# Antibody substitutions against a DUF448 protein

The target is a DUF448 domain-containing protein from Syntrophomonadaceae, possibly a single domain of it: MNMARMRKLPLRMCVGCREMKIKKELIRIVRSPDGQIVVDSTGKKAGRGAYICPDLQCFNKAVKSKSIHKALEHDIPAEVLAAIEAKIAGMNS

The starting binder is an antibody Fv: VH: DVQLVESGGGLVQPGGSRKLSCAASGFNFGDSSMHWVRQAPEMGLEWVAYISHSGKTKYYGDTVKGRFTISRDNPKNTLFLQMTSLRSEDTAMYYCARGLIIDPGGYIVYDYWGQGTSVTVSS VL: NIMLTQSPSSLAVSAGERVTMSCKSTQSLLDEFDGENYLAWYQQKPGQSPKLLIYWASTRASGVPDRFTGSGSGTDFTLTINSVQPEDLAVYYCHQNYYLFTFGGGTKLEIK

Folding the sequences together gives this model.
């Protein structure tokens, strides 16, 4: 029982390189409604999201320019930054 | 003062080719996405093409895919649309538009538009 | 692709009247995870290039009079002009950027 649906997947912009990518190809960082900031591995967590390519150059650009802070309107905890960097390293090894 | 000035329009025969230009000034061209939007006589707006700030990413509307190529020359602040295999339904006013990125998520709106250049495809 | 259907295709009103026009999408434009609707409204006066009026479905662009109000979410959106002025004679287009870019067919507003 397969029901095919003509649903378009959303495109989002990496805050580092500012290129449009399919949302699932990006790392999502979310500020939940309760104010917590986490890496969203599922793409389903509610809240304001910022997106980054799984690429250290894009991540470093975004950190240097404070683009993640600006997109989430909040300071980013050091443990979240470390988690993003670790996720990128695991995806590229 | 942001300005976008299109040129290169005119009369062309079906099956022909034409290259449109858009000269940009008054902003940092290499920081913005750029778009072509067209409007056939007495018709609505139709998005034609997108190019990212770097030129790495390009997207096209279904009606022009495979026939049109968007490009940019960032040192010269110029946007291009190379049109080939032109058809009568490509007859339109062609606008270039600057994409303004609205955070979060990279939402794009068109905050500045040129005056347009007219292309007429007629035998 | 995502299609946008605007209604009515045209209408004529007297100055000072309230008007509403509709934009319906074949797919939701609400990203449930960031809570935003990727829908904008543009105004094109006769002989002019389009001008941005509303983005994020309900946020007025800089310099847009407060008589213009955007509302709606998901698939159904409305542009309201609370007291139409003669200079509002234009075609109004909705536009989505949820997936690529699409304009609606437009609603032509005439002033009697």

The site, rich in arginine and lysine, spans loops and strands at R7–K21 and G43–Y51, along with I22, K23, R28 and A71. Antibody residues carry H: for the heavy chain or L: for the light chain, numbered sequentially along each; target residues have no prefix. All structures are predicted, and every effect on binding is a computed judgment of the modelled interface, not a measurement.

Each candidate is built on, and compared with, the current lead, initially the starting Fv.

## H:Y59R and H:G105Y

What do these substitutions in CDR-H2 and CDR-H3 do? The modelled interface deteriorates sharply. In the lead, H:Y59 rests against L11 and H:G105 forms a backbone hydrogen bond with M13. The candidate cannot be placed reliably, and either change could be responsible.

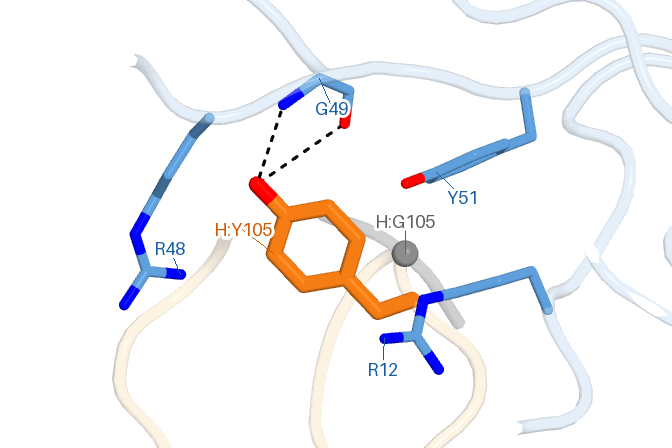
H:G105Y near R12, R48 and Y51, with the old side chain gray, the new one orange and target residues blue. Each close-up shows one of several predicted models, with close polar atoms joined by dashes; a bond that most other predictions lack is treated as absent in the text.

## H:S52V

Can valine replace this CDR-H2 serine? The predicted effect is strongly negative. The serine hydrogen-bonds to E19, while the valine candidate has no dependable pose. Valine probably suits this spot poorly because it offers the carboxylate no donor and adds branched bulk.

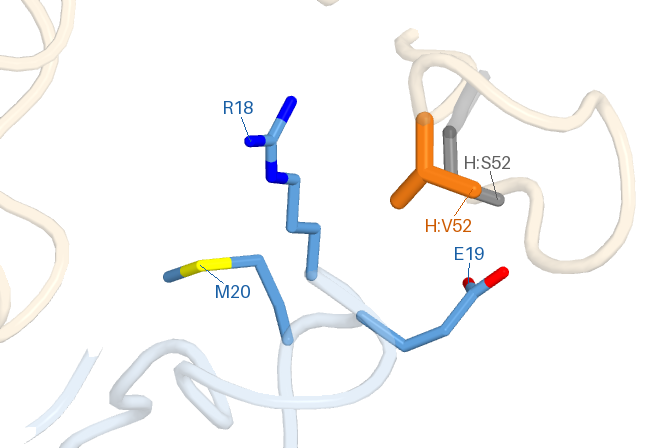
H:S52V beside R18, E19 and M20.

## H:T57F and H:I101V

How does this heavy-chain pair fare? It ranks far worse. H:T57 is another donor to E19, and H:I101 lies against M13. Removing the hydroxyl or shortening the hydrophobic side chain could each matter, but the binding mode becomes too uncertain to tell.

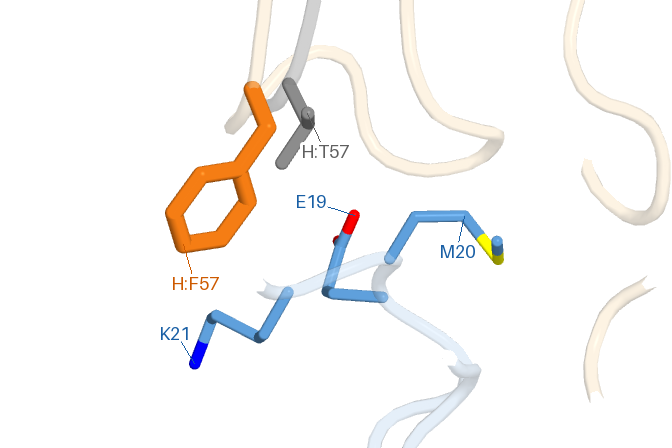
H:T57F with E19, M20 and K21.

## L:D31N

What happens when this CDR-L1 acid becomes an amide? The candidate ranks worse. Aspartate forms salt bridges with R12 and K23; with asparagine, no trustworthy pose emerges. Since the two are similar in size, the negative charge seems to be what counts.

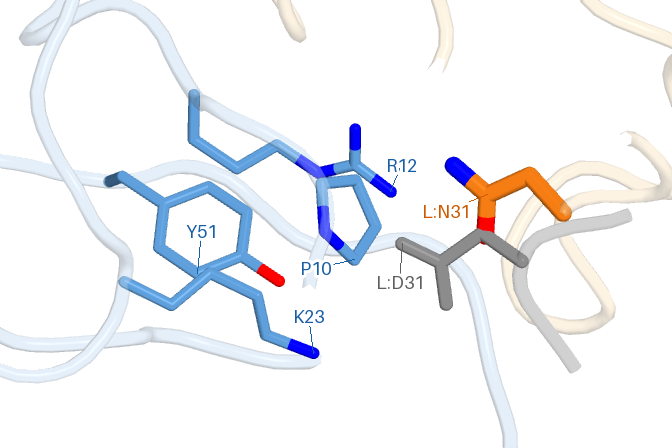
L:D31N near R12 and K23.

## L:F33Q

How does glutamine do at this CDR-L1 position? The modelled interface improves, making this the current lead. Phenylalanine lay against R28 and G43–K45. Glutamine keeps the R28 contact and the backbone bond to G47, and adds hydrogen bonds to K23 and the G43 backbone. These polar partners plausibly reward an amide.

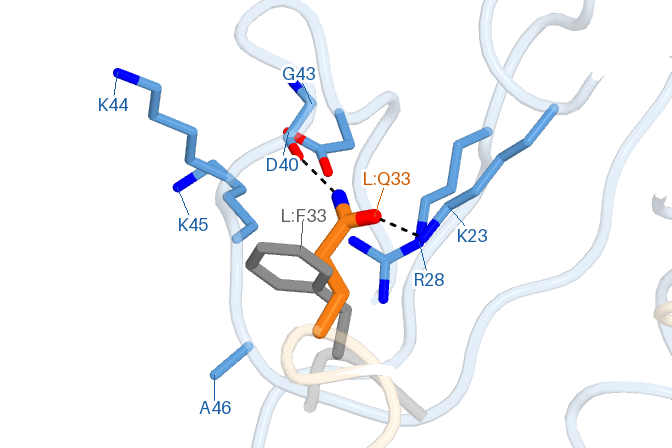
L:F33Q among K23, R28 and G43–A46.

## H:D31N and H:T57A

What follows from pairing these CDR-H1 and CDR-H2 changes? The predicted effect is negative. The H:D31 salt bridge to R18 and the H:T57 hydrogen bond to E19 both fade to glancing contacts. Either loss could explain the result.

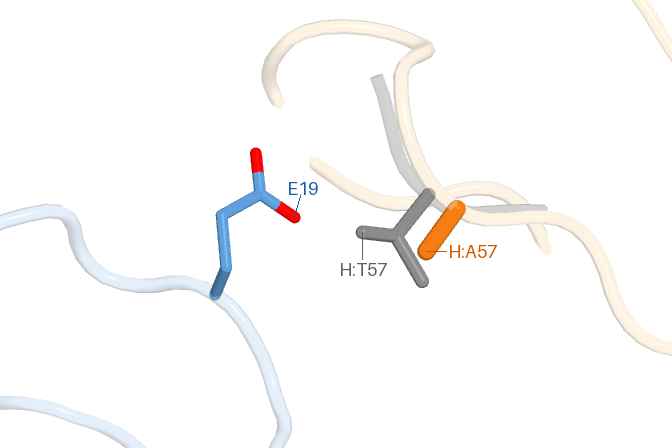
H:T57A beside E19.

## H:S52N and L:Q33W

What about asparagine and tryptophan here? This candidate ranks much worse and has no credible pose. It replaces both a serine bonded to E19 and a glutamine bonded to K23 and G43. Asparagine can donate hydrogen bonds, so size may matter at H:52, though the tryptophan could equally be at fault.

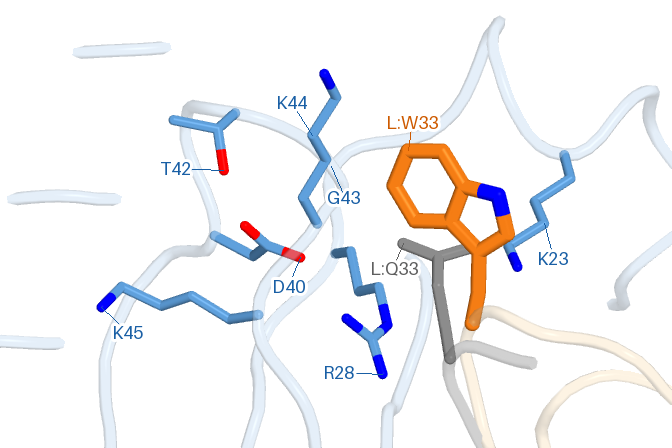
L:Q33W, laid onto the earlier design's pose, near K23, R28 and G43–K45.

## H:Y59D and L:D34N

What comes of adding one aspartate and removing another? The modelled interface deteriorates. H:D59 gives up the tyrosine's contact with L11, while L:N34 loses the salt bridge to R28 and only grazes G47. Hydrophobic contact and charge pairing go together, so their costs cannot be separated.

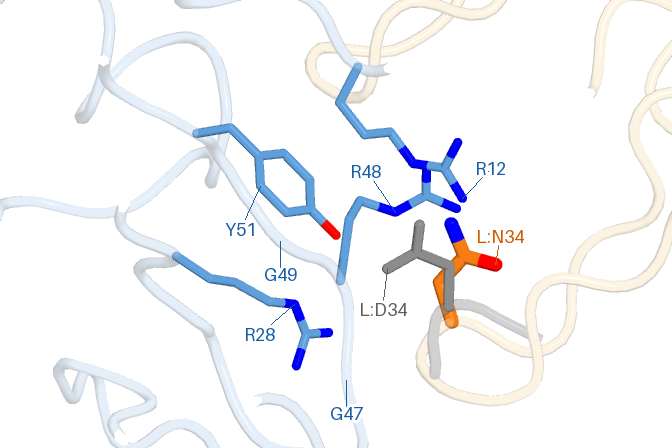
L:D34N near R12, R28 and G47.

## H:Y59H, H:G105N and L:S28L

Where does this trio rank? About level with the current lead, which stays. H:H59 loses touch with L11, but H:N105 keeps the M13 backbone bond, hydrogen-bonds to the G49 backbone and meets Y51. L:28 skims R7 before and after. Gains and losses may cancel.

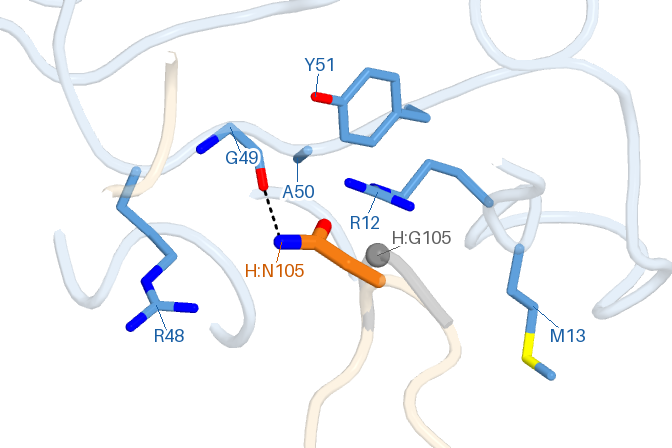
H:G105N with M13, G49 and Y51.

## L:E36S and L:Y98W

How do these light-chain substitutions perform? The predicted effect is positive, and both carry forward. In CDR-L3, tryptophan retains the tyrosine's contact with P10 and adds hydrogen bonds to the backbones of K8 and L11. Nearby, L:Q33 gains contact with K44. L:36 has no lasting target contact in either form, so the indole, with its broad face and NH donor, is the likelier contributor, though it is not tested alone.

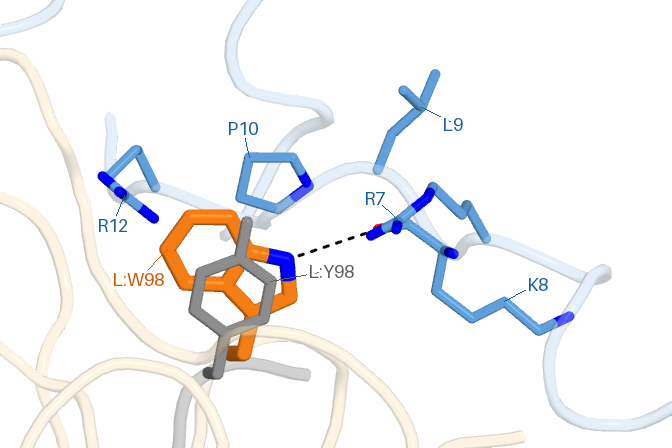
L:Y98W alongside R7–P10 and R12.

## H:P104H, H:G105M and L:Q33F

What if two CDR-H3 changes accompany a return to phenylalanine? The candidate ranks better and becomes the current lead. Histidine keeps proline's A71 contact, reaches A50 and hydrogen-bonds to the G49 backbone. Methionine preserves the M13 backbone bond and lies against R12 and Y51. H:Y59 also gains a bond to the M20 backbone.

L:F33 covers R28 and K44–A46 but lacks glutamine's bonds to K23 and G47. The L:D31–K23 salt bridge and L:Y38's contacts with R12 also disappear. Since glutamine outranked phenylalanine in isolation, the CDR-H3 gains may be outweighing these losses.

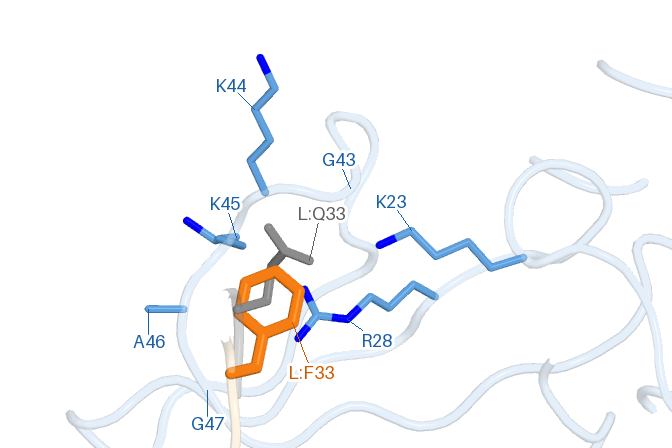
L:Q33F among K23, R28 and G43–G47.

## H:I101M, H:H104I and L:F33Y

What is the effect of this set? The modelled interface deteriorates greatly. H:M101 still meets M13. H:I104 touches V15, S67 and A71 but loses A50 and the bond to G49, while H:M105 trades R12 for G49 and A50. L:Y33 regains the G47 backbone bond yet keeps only K44 from the ring's earlier packing. The lost histidine bond and reduced ring contact are both plausible causes.

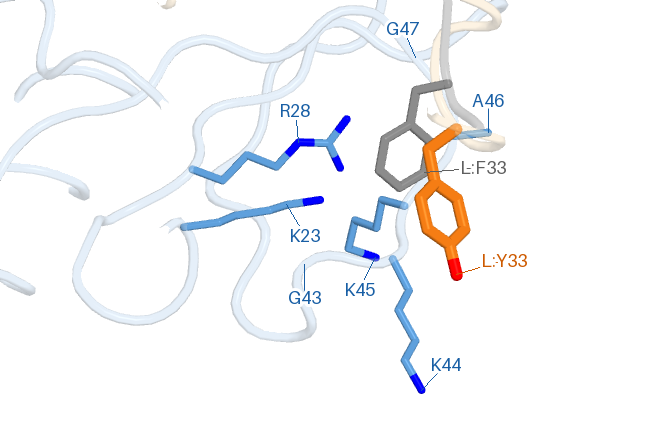
L:F33Y near R28 and K44–G47.

## L:L100F and L:F101Y

How do these neighboring CDR-L3 substitutions fare? The modelled interface improves, and both join the current lead. Leucine only brushed L11, whereas L:F100 sits against L11 and I22. L:Y101 also reaches L11, which its predecessor did not steadily do. The larger side chains appear to cover this hydrophobic patch better. Elsewhere, H:Y50 and H:Y59 gain contact with M20, and the L:S28 backbone bonds to R7.

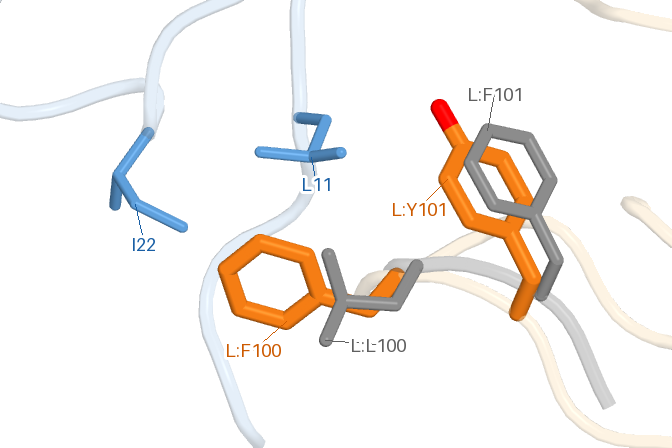
L:L100F and L:F101Y with L11 and I22.

## H:S52R, L:S28Y and L:W98V

What do these changes across both chains yield? A strongly negative predicted effect, with no reliable placement on the target. They replace the small donor to E19, the serine whose backbone bonds to R7, and the tryptophan running along R7–L11. Arginine could in principle pair with E19 but may be too large; no single cause is isolated.

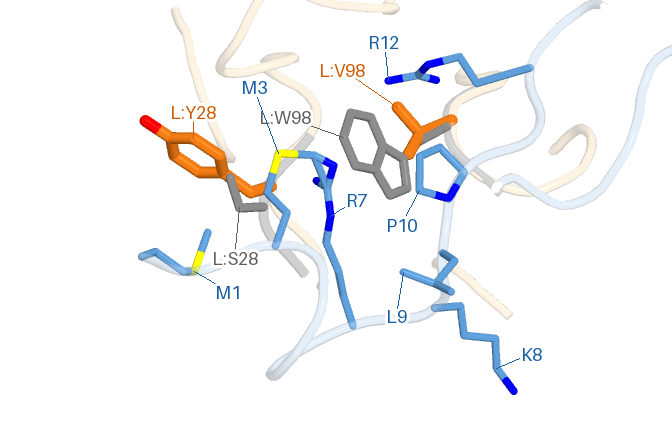
L:W98V and L:S28Y near R7–P10 and R12.

## H:Y50L and H:G106S

How does this CDR-H2 and CDR-H3 combination rank? Far worse. Leucine loses the tyrosine's contact with M20. Serine, where glycine only skimmed M13 and M20, touches R12 and M20 and bonds to the M13 backbone. H:D103 gains a salt bridge to R48, H:I108 meets M20, and L:F33 bonds to G47. However, H:Y59 leaves M20 and H:H104 leaves G49 and A50, suggesting that the new contacts do not make up for those displaced.

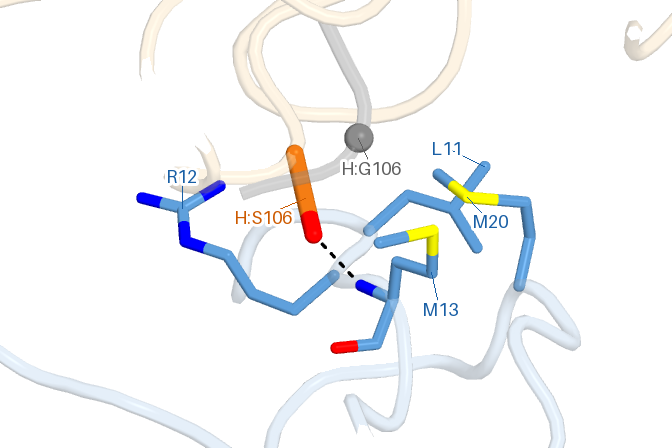
H:G106S beside R12, M13 and M20.

## The resulting design

The best design overall is the candidate that introduced L:L100F and L:F101Y: VH: DVQLVESGGGLVQPGGSRKLSCAASGFNFGDSSMHWVRQAPEMGLEWVAYISHSGKTKYYGDTVKGRFTISRDNPKNTLFLQMTSLRSEDTAMYYCARGLIIDHMGYIVYDYWGQGTSVTVSS VL: NIMLTQSPSSLAVSAGERVTMSCKSTQSLLDEFDGSNYLAWYQQKPGQSPKLLIYWASTRASGVPDRFTGSGSGTDFTLTINSVQPEDLAVYYCHQNWYFYTFGGGTKLEIK

It also carries H:P104H, H:G105M, L:E36S and L:Y98W, with L:33 back at phenylalanine. It ranks far better than the start, and its interface is predicted with confidence.

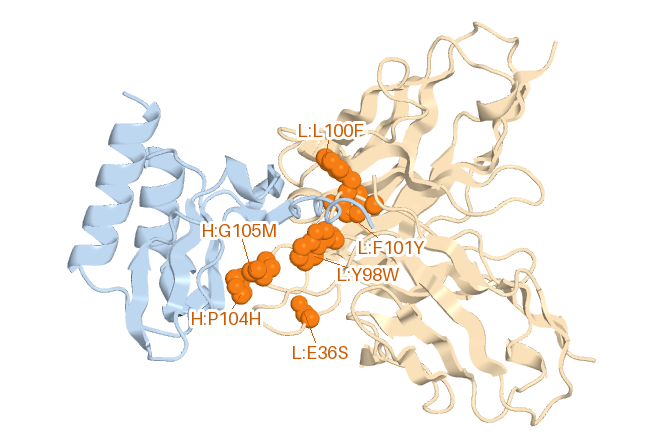
The final complex, with the target pale blue, the binder pale orange and side chains that differ from the start as orange spheres.

## What this target wants

The predictions favor small hydroxyl donors around E19, supplied by H:S52, H:S54 and H:T57, and an acid at L:31 facing R12. These two features have the most direct support, from single substitutions at H:52 and L:31. Combined changes also suggest keeping the aspartates at H:31 and L:34, near R18 and R28.

Aromatic side chains are favored at L:98 along R7–P10, at L:100 and L:101 over the L11/I22 patch, and at H:50 and H:59 against M20. In CDR-H3, the favored combination is isoleucine at H:101 against M13, histidine at H:104 bonding to G49, and methionine at H:105 against R12 and Y51. L:33 accommodates glutamine or phenylalanine.

The predictions argue against replacing H:S52 with valine or larger residues, removing the H:T57 hydroxyl, neutralizing acids that face the basic surface, and putting tyrosine or tryptophan at L:33. Most of these cautions rest on combined substitutions and so remain tentative.